Engineer: The target is a DUF126 domain-containing protein from Alphaproteobacteria: MIRARILHGGAAQGEVLALDAPLSFWGAFDPRTGEIIDIHHPQKGVRIAGTILMMRETRGSGTAPGGMAEAIRLGTAPAAIILTKPDINLTIGALVAEVLYGKTCPVLSLDEESYAGLAVEQALAVHADGTITPLPRAVPG

The starting nanobody, numbered sequentially along its chain, is: QVQLQESGGGLVQAGGSLRLSCAVSGITFSTLDMYWYRQAPGKQRELVAIIHSSGDIYYADSAKGRFTISRDNTKNTVYLQMDNLKPEDTAVYYCNALSDTEVYWGQGTQVTVSS

Predicted structure:
């Protein structure tokens, strides 16, 4: 059982999307479609909506909380974000979206070993206490 | 004890329709995010649709335009209306719920679409 550092709490589940490079929520991502649009991103054209988005860090301090909150408002944001390097802008964006729109997008951080172990999973559940687990099989236990 | 009980599966000809239901008991339904997944023999489980406690809805690409998820909080029930069914929709369909602390699964209901 892996417990993450909670940057912004909540529960979420979804399929894992592990990014090969950082993503900026300002300019590199289209909040209306949920698509990575930066021509220099190795996963350009991939949709992030509803995923458990894993990236070790976001691109710099240029990521404005507004871009994150707008994606959450429009329903094109990930279900949750898991990082190794905590990011204040994503955290504030998630907080603002919850306060203003009542929509939850947990933002968490992990050490590298735990991150690497979860990034290979098909799907994850994130719990409000920061516990992250593989999504259980459909058959009841 | 939390229980998720699916119903409405069965055998249907291609082009037909089915409505799945999942009744939830033992937990406050209105706060749950509700999911439909499916798993065909020999394949990985795949997401079909989500309806959040807020009412926000998401469909997987395979479901868009043919399936409709809805919820009735007065009946503690989530629904999946499936129209224009195809043989590739044949699978066991599972109701799933996410709370702040747990993930809950139903037992599954078989949907079989004949050509």
């Amino acid at each position: 059982m892996i417990r993450a550092r909670i940057l912004h709490g909540g529960a979420a589940q979804g399929e894992v999307l592990a990014l090969d490079a950082p993503l900026s929520f300002w300019g590199a991502f289209d909040p209306r479609t949920g698509e990575i649009i930066d021509i220099h991103h190795p996963q350009k054209g991939v949709r992030i909506a509803g995923t458990i988005l894993m990236m070790r860090e976001t691109r710099g301090s240029g990521t404005a909380p507004g871009g994150m909150a707008e994606a959450i408002r429009l329903g094109t944001a990930p279900a949750a974000i898991i990082l190794t390097k905590p990011d204040i802008n994503l955290t504030i964006g998630a907080l603002v979206a919850e306060v203003l729109y009542g929509k939850t997008c947990p933002v968490l951080s992990l050490d590298e070993e735990s991150y690497a172990g979860l990034a290979v999973e098909q799907a994850l559940a994130v719990h409000a206490d920061g516990t992250i687990t593989p999504l259980p099989r459909a058959v009841p236990g | 004890q939390v229980q998720l009980q699916e119903s409405g599966g069965g055998l249907v000809q291609a082009g037909g329709s089915l409505r799945l239901s999942c009744a939830v008991s033992g937990i406050t339904f209105s706060t749950l995010d509700m999911y439909w997944y499916r798993q065909a023999p020999g394949k990985q489980r795949e997401l079909v649709a989500i309806i959040h406690s807020s009412g926000d809805i998401y469909y997987a690409d395979s479901a868009k335009g043919r399936f409709t998820i809805s919820r009735d909080n007065t009946k503690n029930t989530v629904y999946l209306q499936m129209d224009n069914l195809k043989p590739e929709d044949t699978a066991v369909y599972y109701c799933n719920a996410l709370s702040d602390t747990e993930v809950y699964w139903g037992q599954g209901t078989q949907v079989t679409v004949s050509s």

Analyst: The structures and all effects on binding come from a model's predictions, and nothing here has been measured.

Engineer: What does D56->S in the binder's CDR2 do?

Analyst: It is predicted to bind much worse than the starting design, which remains the current lead. D56 forms a salt bridge with target K103, and with serine the model cannot place the binder reliably. Serine is shorter and uncharged, so the loss of that pairing is a likely cause.

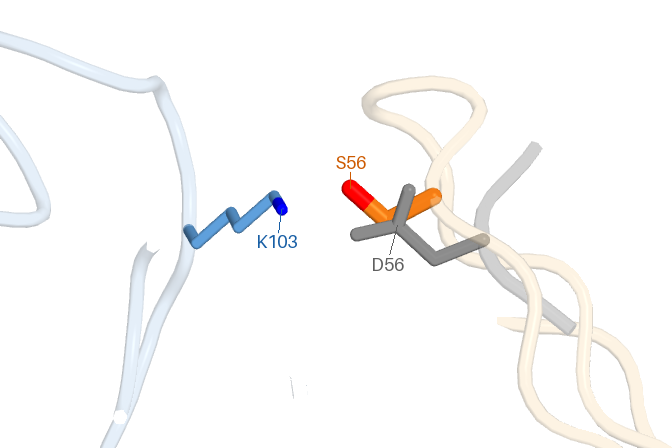
D56->S beside target K103, with the old side chain in gray, the new one in orange and target residues in blue. The close-ups each come from a single predicted structure, whose polar contacts are dashed; the description keeps to bonds found in a majority of the models.

Engineer: What about Y35->F in CDR1, D56->E in CDR2 and V103->K in CDR3 together?

Analyst: That variant is also predicted to bind much worse. In the current lead, Y35 rests against target Q13, D56 pairs with target K103, and V103 touches target L135. The variant has no dependable binding position. Glutamate keeps the charge but adds length, and lysine brings a charge beside a hydrophobic leucine. Either could hurt, but the three mutations can't be judged separately.

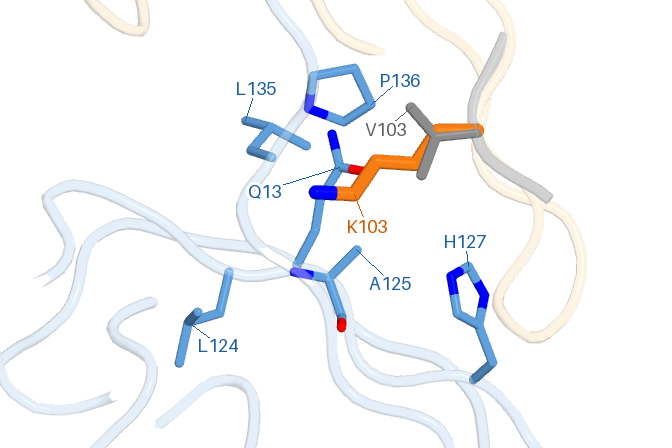
Binder V103->K among target Q13, H127 and L135, with the variant laid onto the earlier pose.

Engineer: How does Y58->F in CDR2 fare?

Analyst: It is predicted to bind better and becomes the current lead. Y58 only grazes target A49, whereas F58 lies against both A49 and G50. These small loop residues offer little side-chain polarity, so removing the hydroxyl may let the ring settle closer.

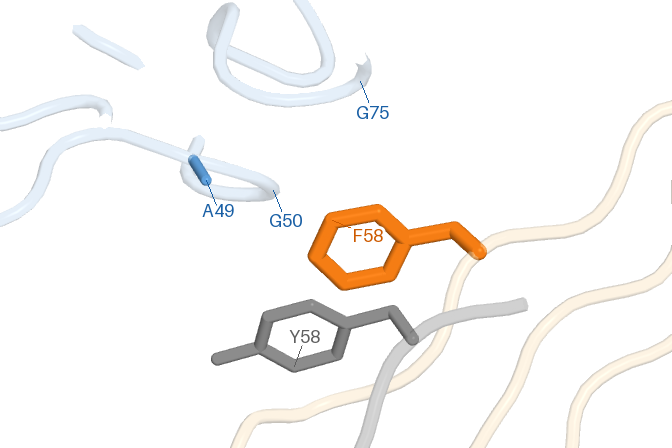
Y58->F near target A49, G50 and G75.

Engineer: With F58 in place, what happens with H52->R, also in CDR2?

Analyst: The model predicts much better binding, so R52 joins F58 in the current lead. H52 has no lasting contact with the target, while arginine hydrogen bonds to the backbone of target A11 and T104. Its length and hydrogen bond donors probably let it reach carbonyls that histidine cannot. Elsewhere, binder L47 now meets target E15, and the backbone of binder Y59 bonds to target R47.

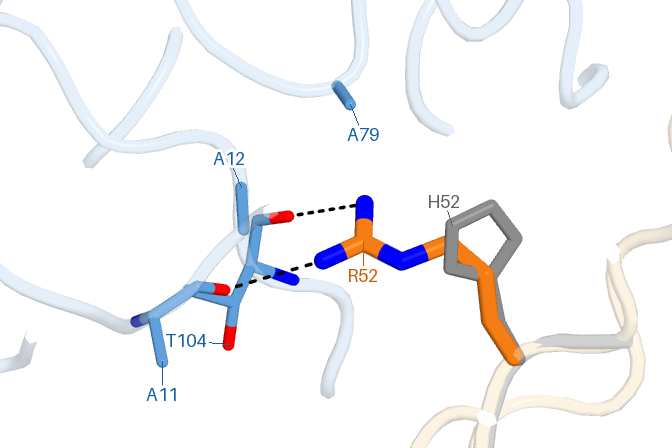
H52->R near target A11, A12, A79 and T104, with the old binder laid onto the new pose.

Engineer: And F58->K?

Analyst: Predicted binding is much worse. In the current lead, F58 sits against target R47 and A49. Lysine trades that for a hydrogen bond to the backbone of target G75. In the framework, binder R45 loses a hydrogen bond to target Q122 and its contact with V139, and binder L47 leaves target E15. The new bond apparently cannot make up for the ring, and a positive charge near target R47 may add to the cost.

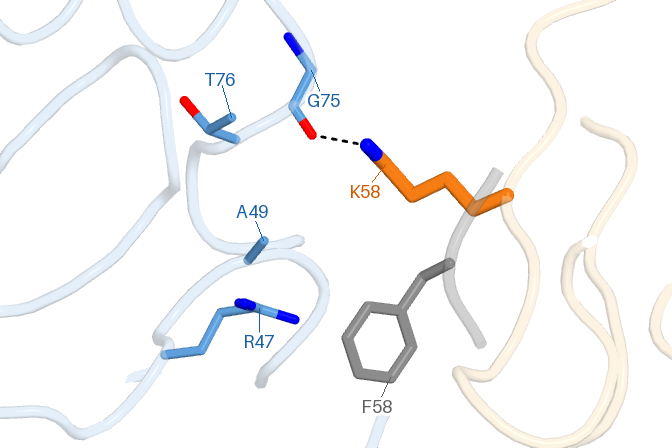
F58->K among target R47, A49, G75 and T76.

Engineer: What does D56->G do to the current lead?

Analyst: It is predicted to bind much worse. Glycine has no side chain to touch or pair with target K103, and it makes no other stable contact. Binder Y35 also loses its hydrogen bond to the backbone of target Q13, and binder R45 loosens from target Q122 and V139. Together with the serine result, this suggests that the salt bridge helps seat the whole binder.

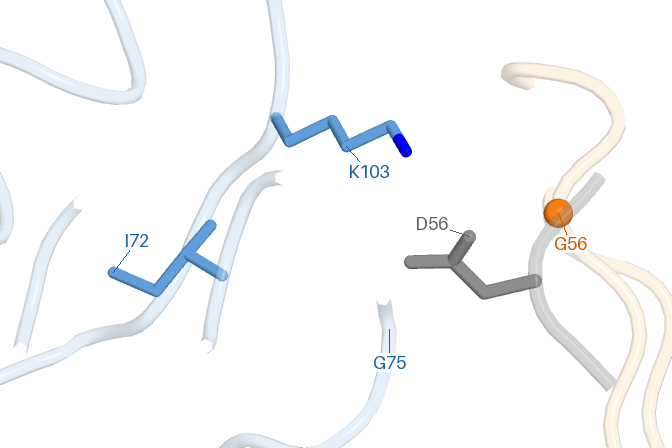
D56->G near target I72, G75 and K103.

Engineer: Suppose we use a negative charge, with F58->E?

Analyst: Much worse binding is predicted here too. The ring's contacts with target R47 and A49 give way to an uncertain binding position. Glutamate could in principle pair with that arginine, but both charges fare badly at 58, which points to the flat ring as the useful feature.

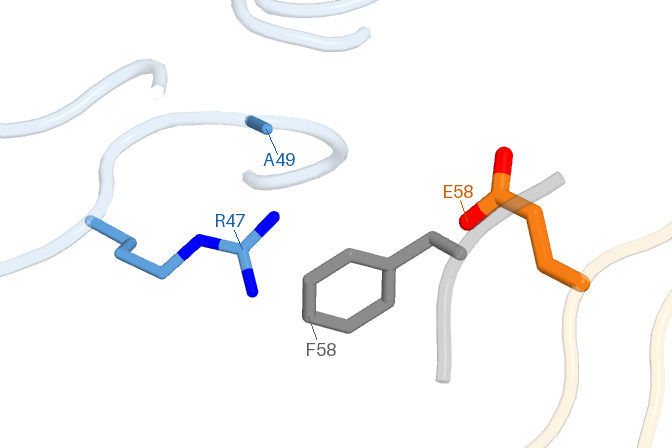
F58->E beside target R47 and A49.

Engineer: How about Y35->V?

Analyst: The variant is predicted to bind much worse than the current lead. Y35 lies against target Q13 and hydrogen bonds to its backbone, and with valine no convincing complex emerges. Valine is short and branched, so it probably cannot cover the glutamine as a ring does.

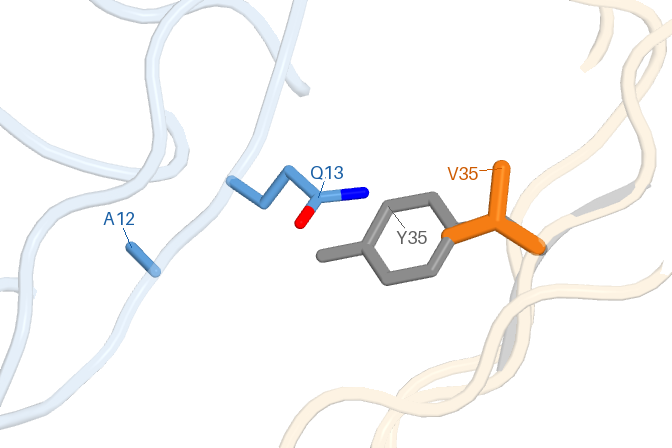
Y35->V beside target A12 and Q13, with the variant laid onto the earlier pose.

Engineer: What comes of combining S54->Y and Y59->Q in CDR2 with L98->P in CDR3?

Analyst: Together they are predicted to bind much worse. Y54 keeps serine's contact with target K103 and adds a hydrogen bond to the backbone of T104. But Q59 only brushes target R47, where Y59 has a backbone bond, and P98 touches just Q13, where leucine spans target A11, A12 and Q13. Binder R52 gains a bond to target T104 and loses the one to A11. The losses seem to outweigh the gains, though no single mutation can be blamed.

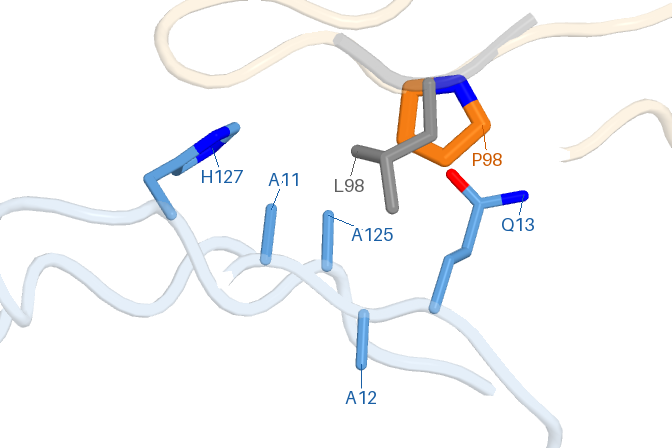
L98->P near target A11, A12, Q13, A125 and H127.

Engineer: And D33->I and Y35->H in CDR1, with E102->K in CDR3?

Analyst: This set is likewise predicted to bind much worse. I33 makes fuller contact with target A11 than aspartate does. H35 still touches target Q13 but lacks tyrosine's backbone bond, and position 102 only skims target H127 either way. Binder R45 rearranges, gaining a salt bridge with target E15, changing its bonding to the R137 backbone and losing its bonds to Q122. That shift may matter, but its source among the three mutations is unclear.

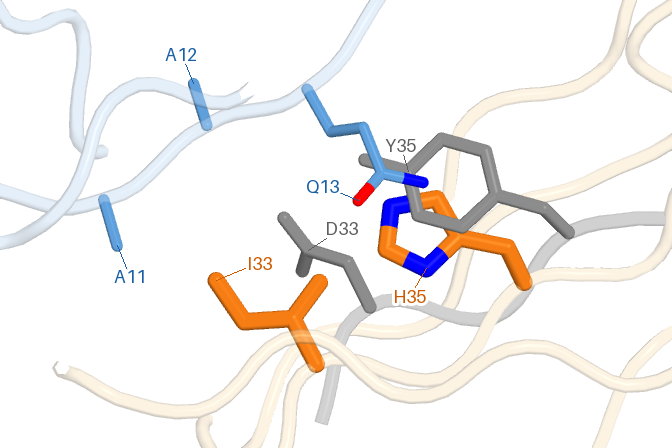
Y35->H and D33->I beside target A11, A12 and Q13.

Engineer: What does Y35->Q do alone?

Analyst: It is predicted to bind much worse, and the current lead is unchanged. In place of tyrosine's contact and hydrogen bond with target Q13, there is no trustworthy pose. Glutamine can form hydrogen bonds, so that ability alone seems insufficient without a broad, rigid surface.

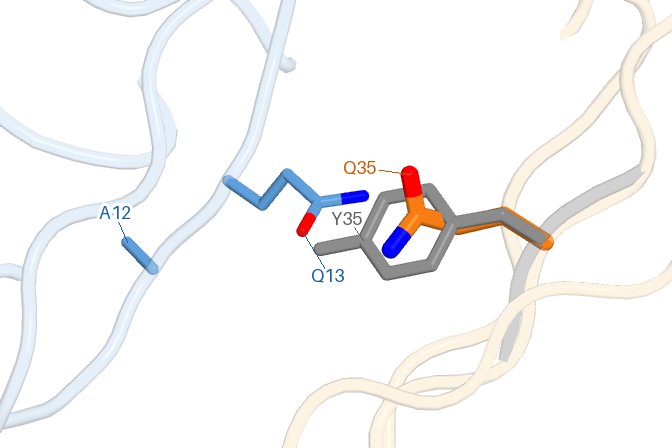
Y35->Q near target A12 and Q13, with the variant laid onto the earlier pose.

Engineer: What about L98->S?

Analyst: The prediction is for much worse binding. L98 covers target A11, A12 and Q13, and with serine the model is unsure where the binder sits. A small polar side chain probably leaves this alanine-rich patch uncovered.

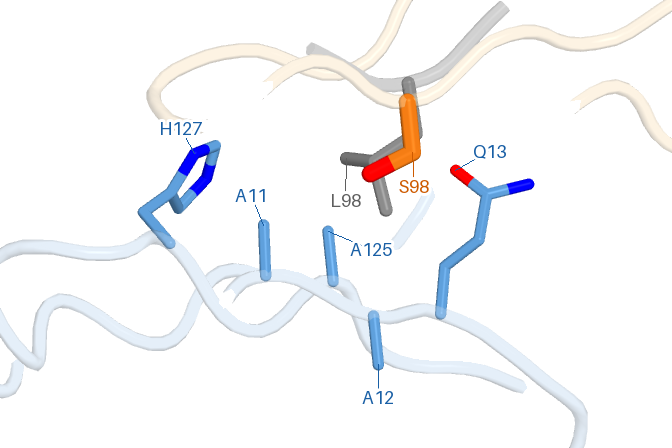
L98->S facing target A11, A12, Q13, A125 and H127.

Engineer: And L98->I, which keeps the size and hydrophobicity?

Analyst: It too is predicted to bind much worse, again with no reliable placement to compare against leucine's fit on target A11 to Q13. Isoleucine branches closer to the backbone, which could spoil the fit or alter the CDR3 loop. The inference is that shape matters here as well as hydrophobicity.

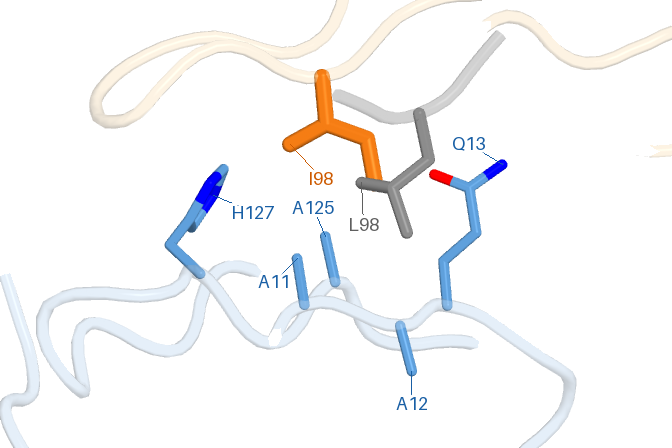
L98->I facing target A11, A12, Q13, A125 and H127.

Engineer: How do Y35->F, F58->H and V103->T fare together?

Analyst: They are predicted to bind better, and all three enter the current lead alongside R52. F35 stays against target Q13 without the backbone bond. H58 keeps a ring in place, touching target A49 and G50 rather than R47 and A49. T103 swaps valine's contact with target L135 for a hydrogen bond to Q13, while binder Y37 and R45 take up contact with L135 and binder Q44 meets target R137. The bonds from binder R52 to target A11 and from binder Y59 to target R47 disappear.

Threonine is about valine's size and adds a hydroxyl, which plausibly suits the neighboring glutamine, but the credit belongs to the set. Y35->F also appears in an earlier variant with much worse predicted binding, so its own effect is unresolved.

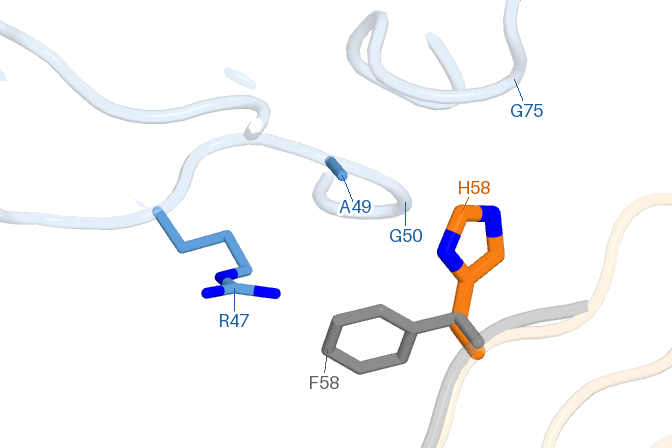
F58->H among target R47, A49, G50 and G75.

Engineer: From there, what about R52->T in CDR2 with L98->W and D100->K in CDR3?

Analyst: That combination is predicted to bind much worse, and it yields no credible pose. In the current lead, R52 touches target A79 and bonds to the T104 backbone, L98 covers target A11 to Q13, and D100 lies against target A128 with a bond between their backbones. Threonine lacks arginine's reach, tryptophan may be too bulky, and lysine reverses a charge. Any of these could contribute.

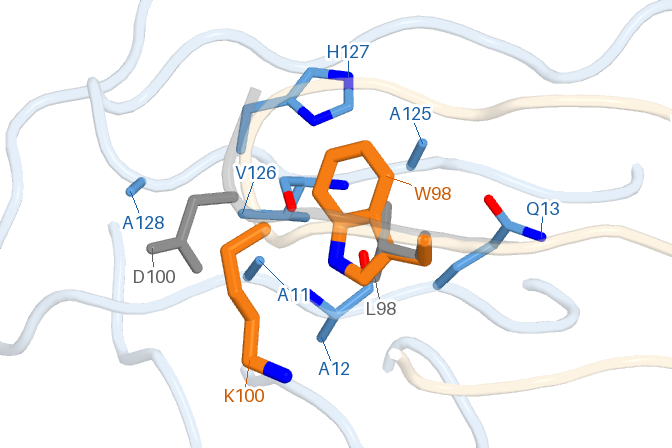
L98->W and D100->K near target A11, Q13, H127 and A128, with the variant laid onto the earlier pose.

Engineer: And D56->F, D100->R and T103->P?

Analyst: Binding is predicted to be much worse, with the binder's position left in doubt. Phenylalanine cannot form the salt bridge to target K103, proline lacks threonine's hydroxyl for target Q13, and arginine changes the residue lying against target A128. The result fits the other losses of D56 without isolating its role.

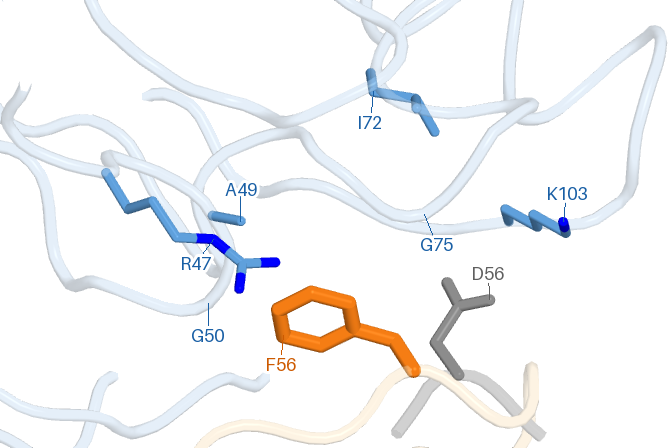
D56->F among target R47, A49, I72 and K103.

Engineer: What does F35->S do?

Analyst: It is predicted to bind worse, so the current lead keeps F35. Serine makes only marginal contact with target Q13. Binder I50 now touches that glutamine, binder Q39 meets target V139, and binder R52 regains its bond to target A11. However, binder Q44 and R45 lose hydrogen bonds to target R137 and Q122, respectively. The other contacts appear to compensate only partly for the missing ring.

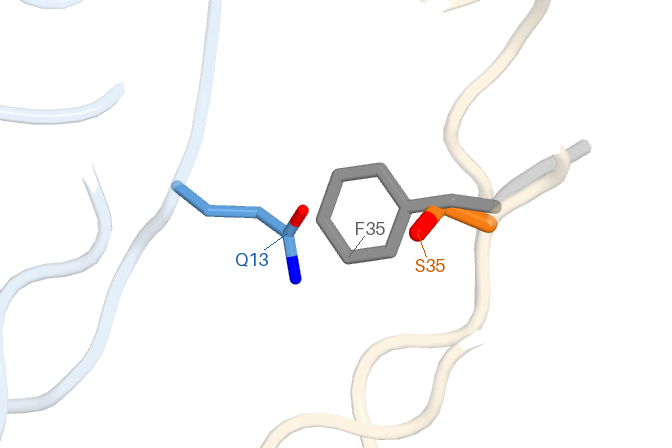
F35->S beside target Q13.

Engineer: What about D56->R with S99->R and T101->V in CDR3?

Analyst: The variant is predicted to bind much worse, and it adopts a different pose. Binder R56 has no steady partner in place of target K103, and binder R99 loses serine's faint contacts with target A11 and H127. Position 101 moves from the edge of target H127 to another patch, formed by target P22, R56, E57 and K85. Repulsion between the new arginine at 56 and target K103 could help displace the binder, though the other mutations may contribute.

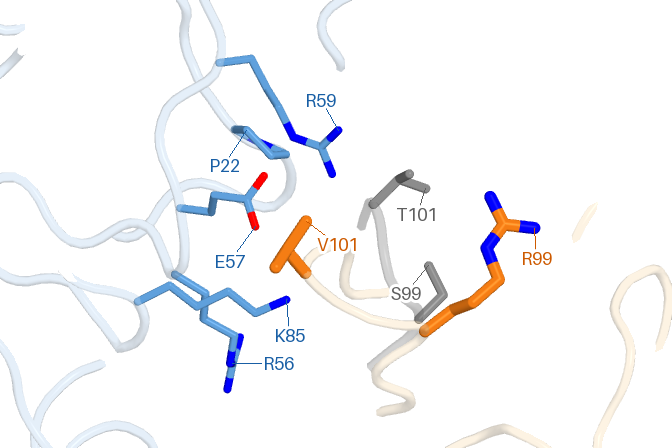
T101->V and S99->R near target P22, R56, E57, R59 and K85, with the old binder laid onto the new pose.

Engineer: Which design comes out best overall?

Analyst: The one carrying Y35->F, H52->R, Y58->H and V103->T. It is predicted to bind much better than the start, with a confidently modelled interface. Its sequence is: QVQLQESGGGLVQAGGSLRLSCAVSGITFSTLDMFWYRQAPGKQRELVAIIRSSGDIHYADSAKGRFTISRDNTKNTVYLQMDNLKPEDTAVYYCNALSDTETYWGQGTQVTVSS

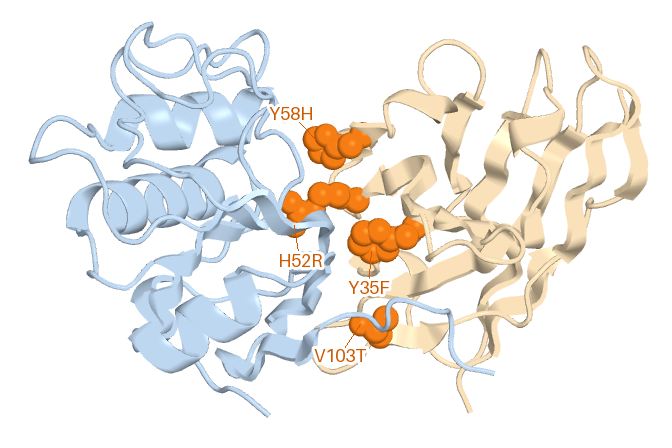
The final complex, with the target in pale blue, the binder in pale orange and side chains that differ from the start as orange spheres.

Engineer: So what does this target want from a binder?

Analyst: The predictions favor surrounding target Q13, with a phenylalanine or tyrosine ring at binder 35, leucine at 98, and hydrogen bonds from Y37, N96 and, in the best combination, T103. In CDR2 they favor arginine at 52 to reach the target backbone, aspartate at 56 to pair with target K103, and phenylalanine or histidine at 58 against target A49.

In the model, binder D100 also holds target A128, and framework residues Q39, Q44, R45, Y94 and W105 engage the target's tail from L135 to P140, with R45 also bonding to Q122. These positions have no single-mutation variants, so their needs are less certain.

The predictions argue against removing the negative charge at 56, putting lysine or glutamate at 58, giving up the ring at 35, or replacing L98, even with isoleucine.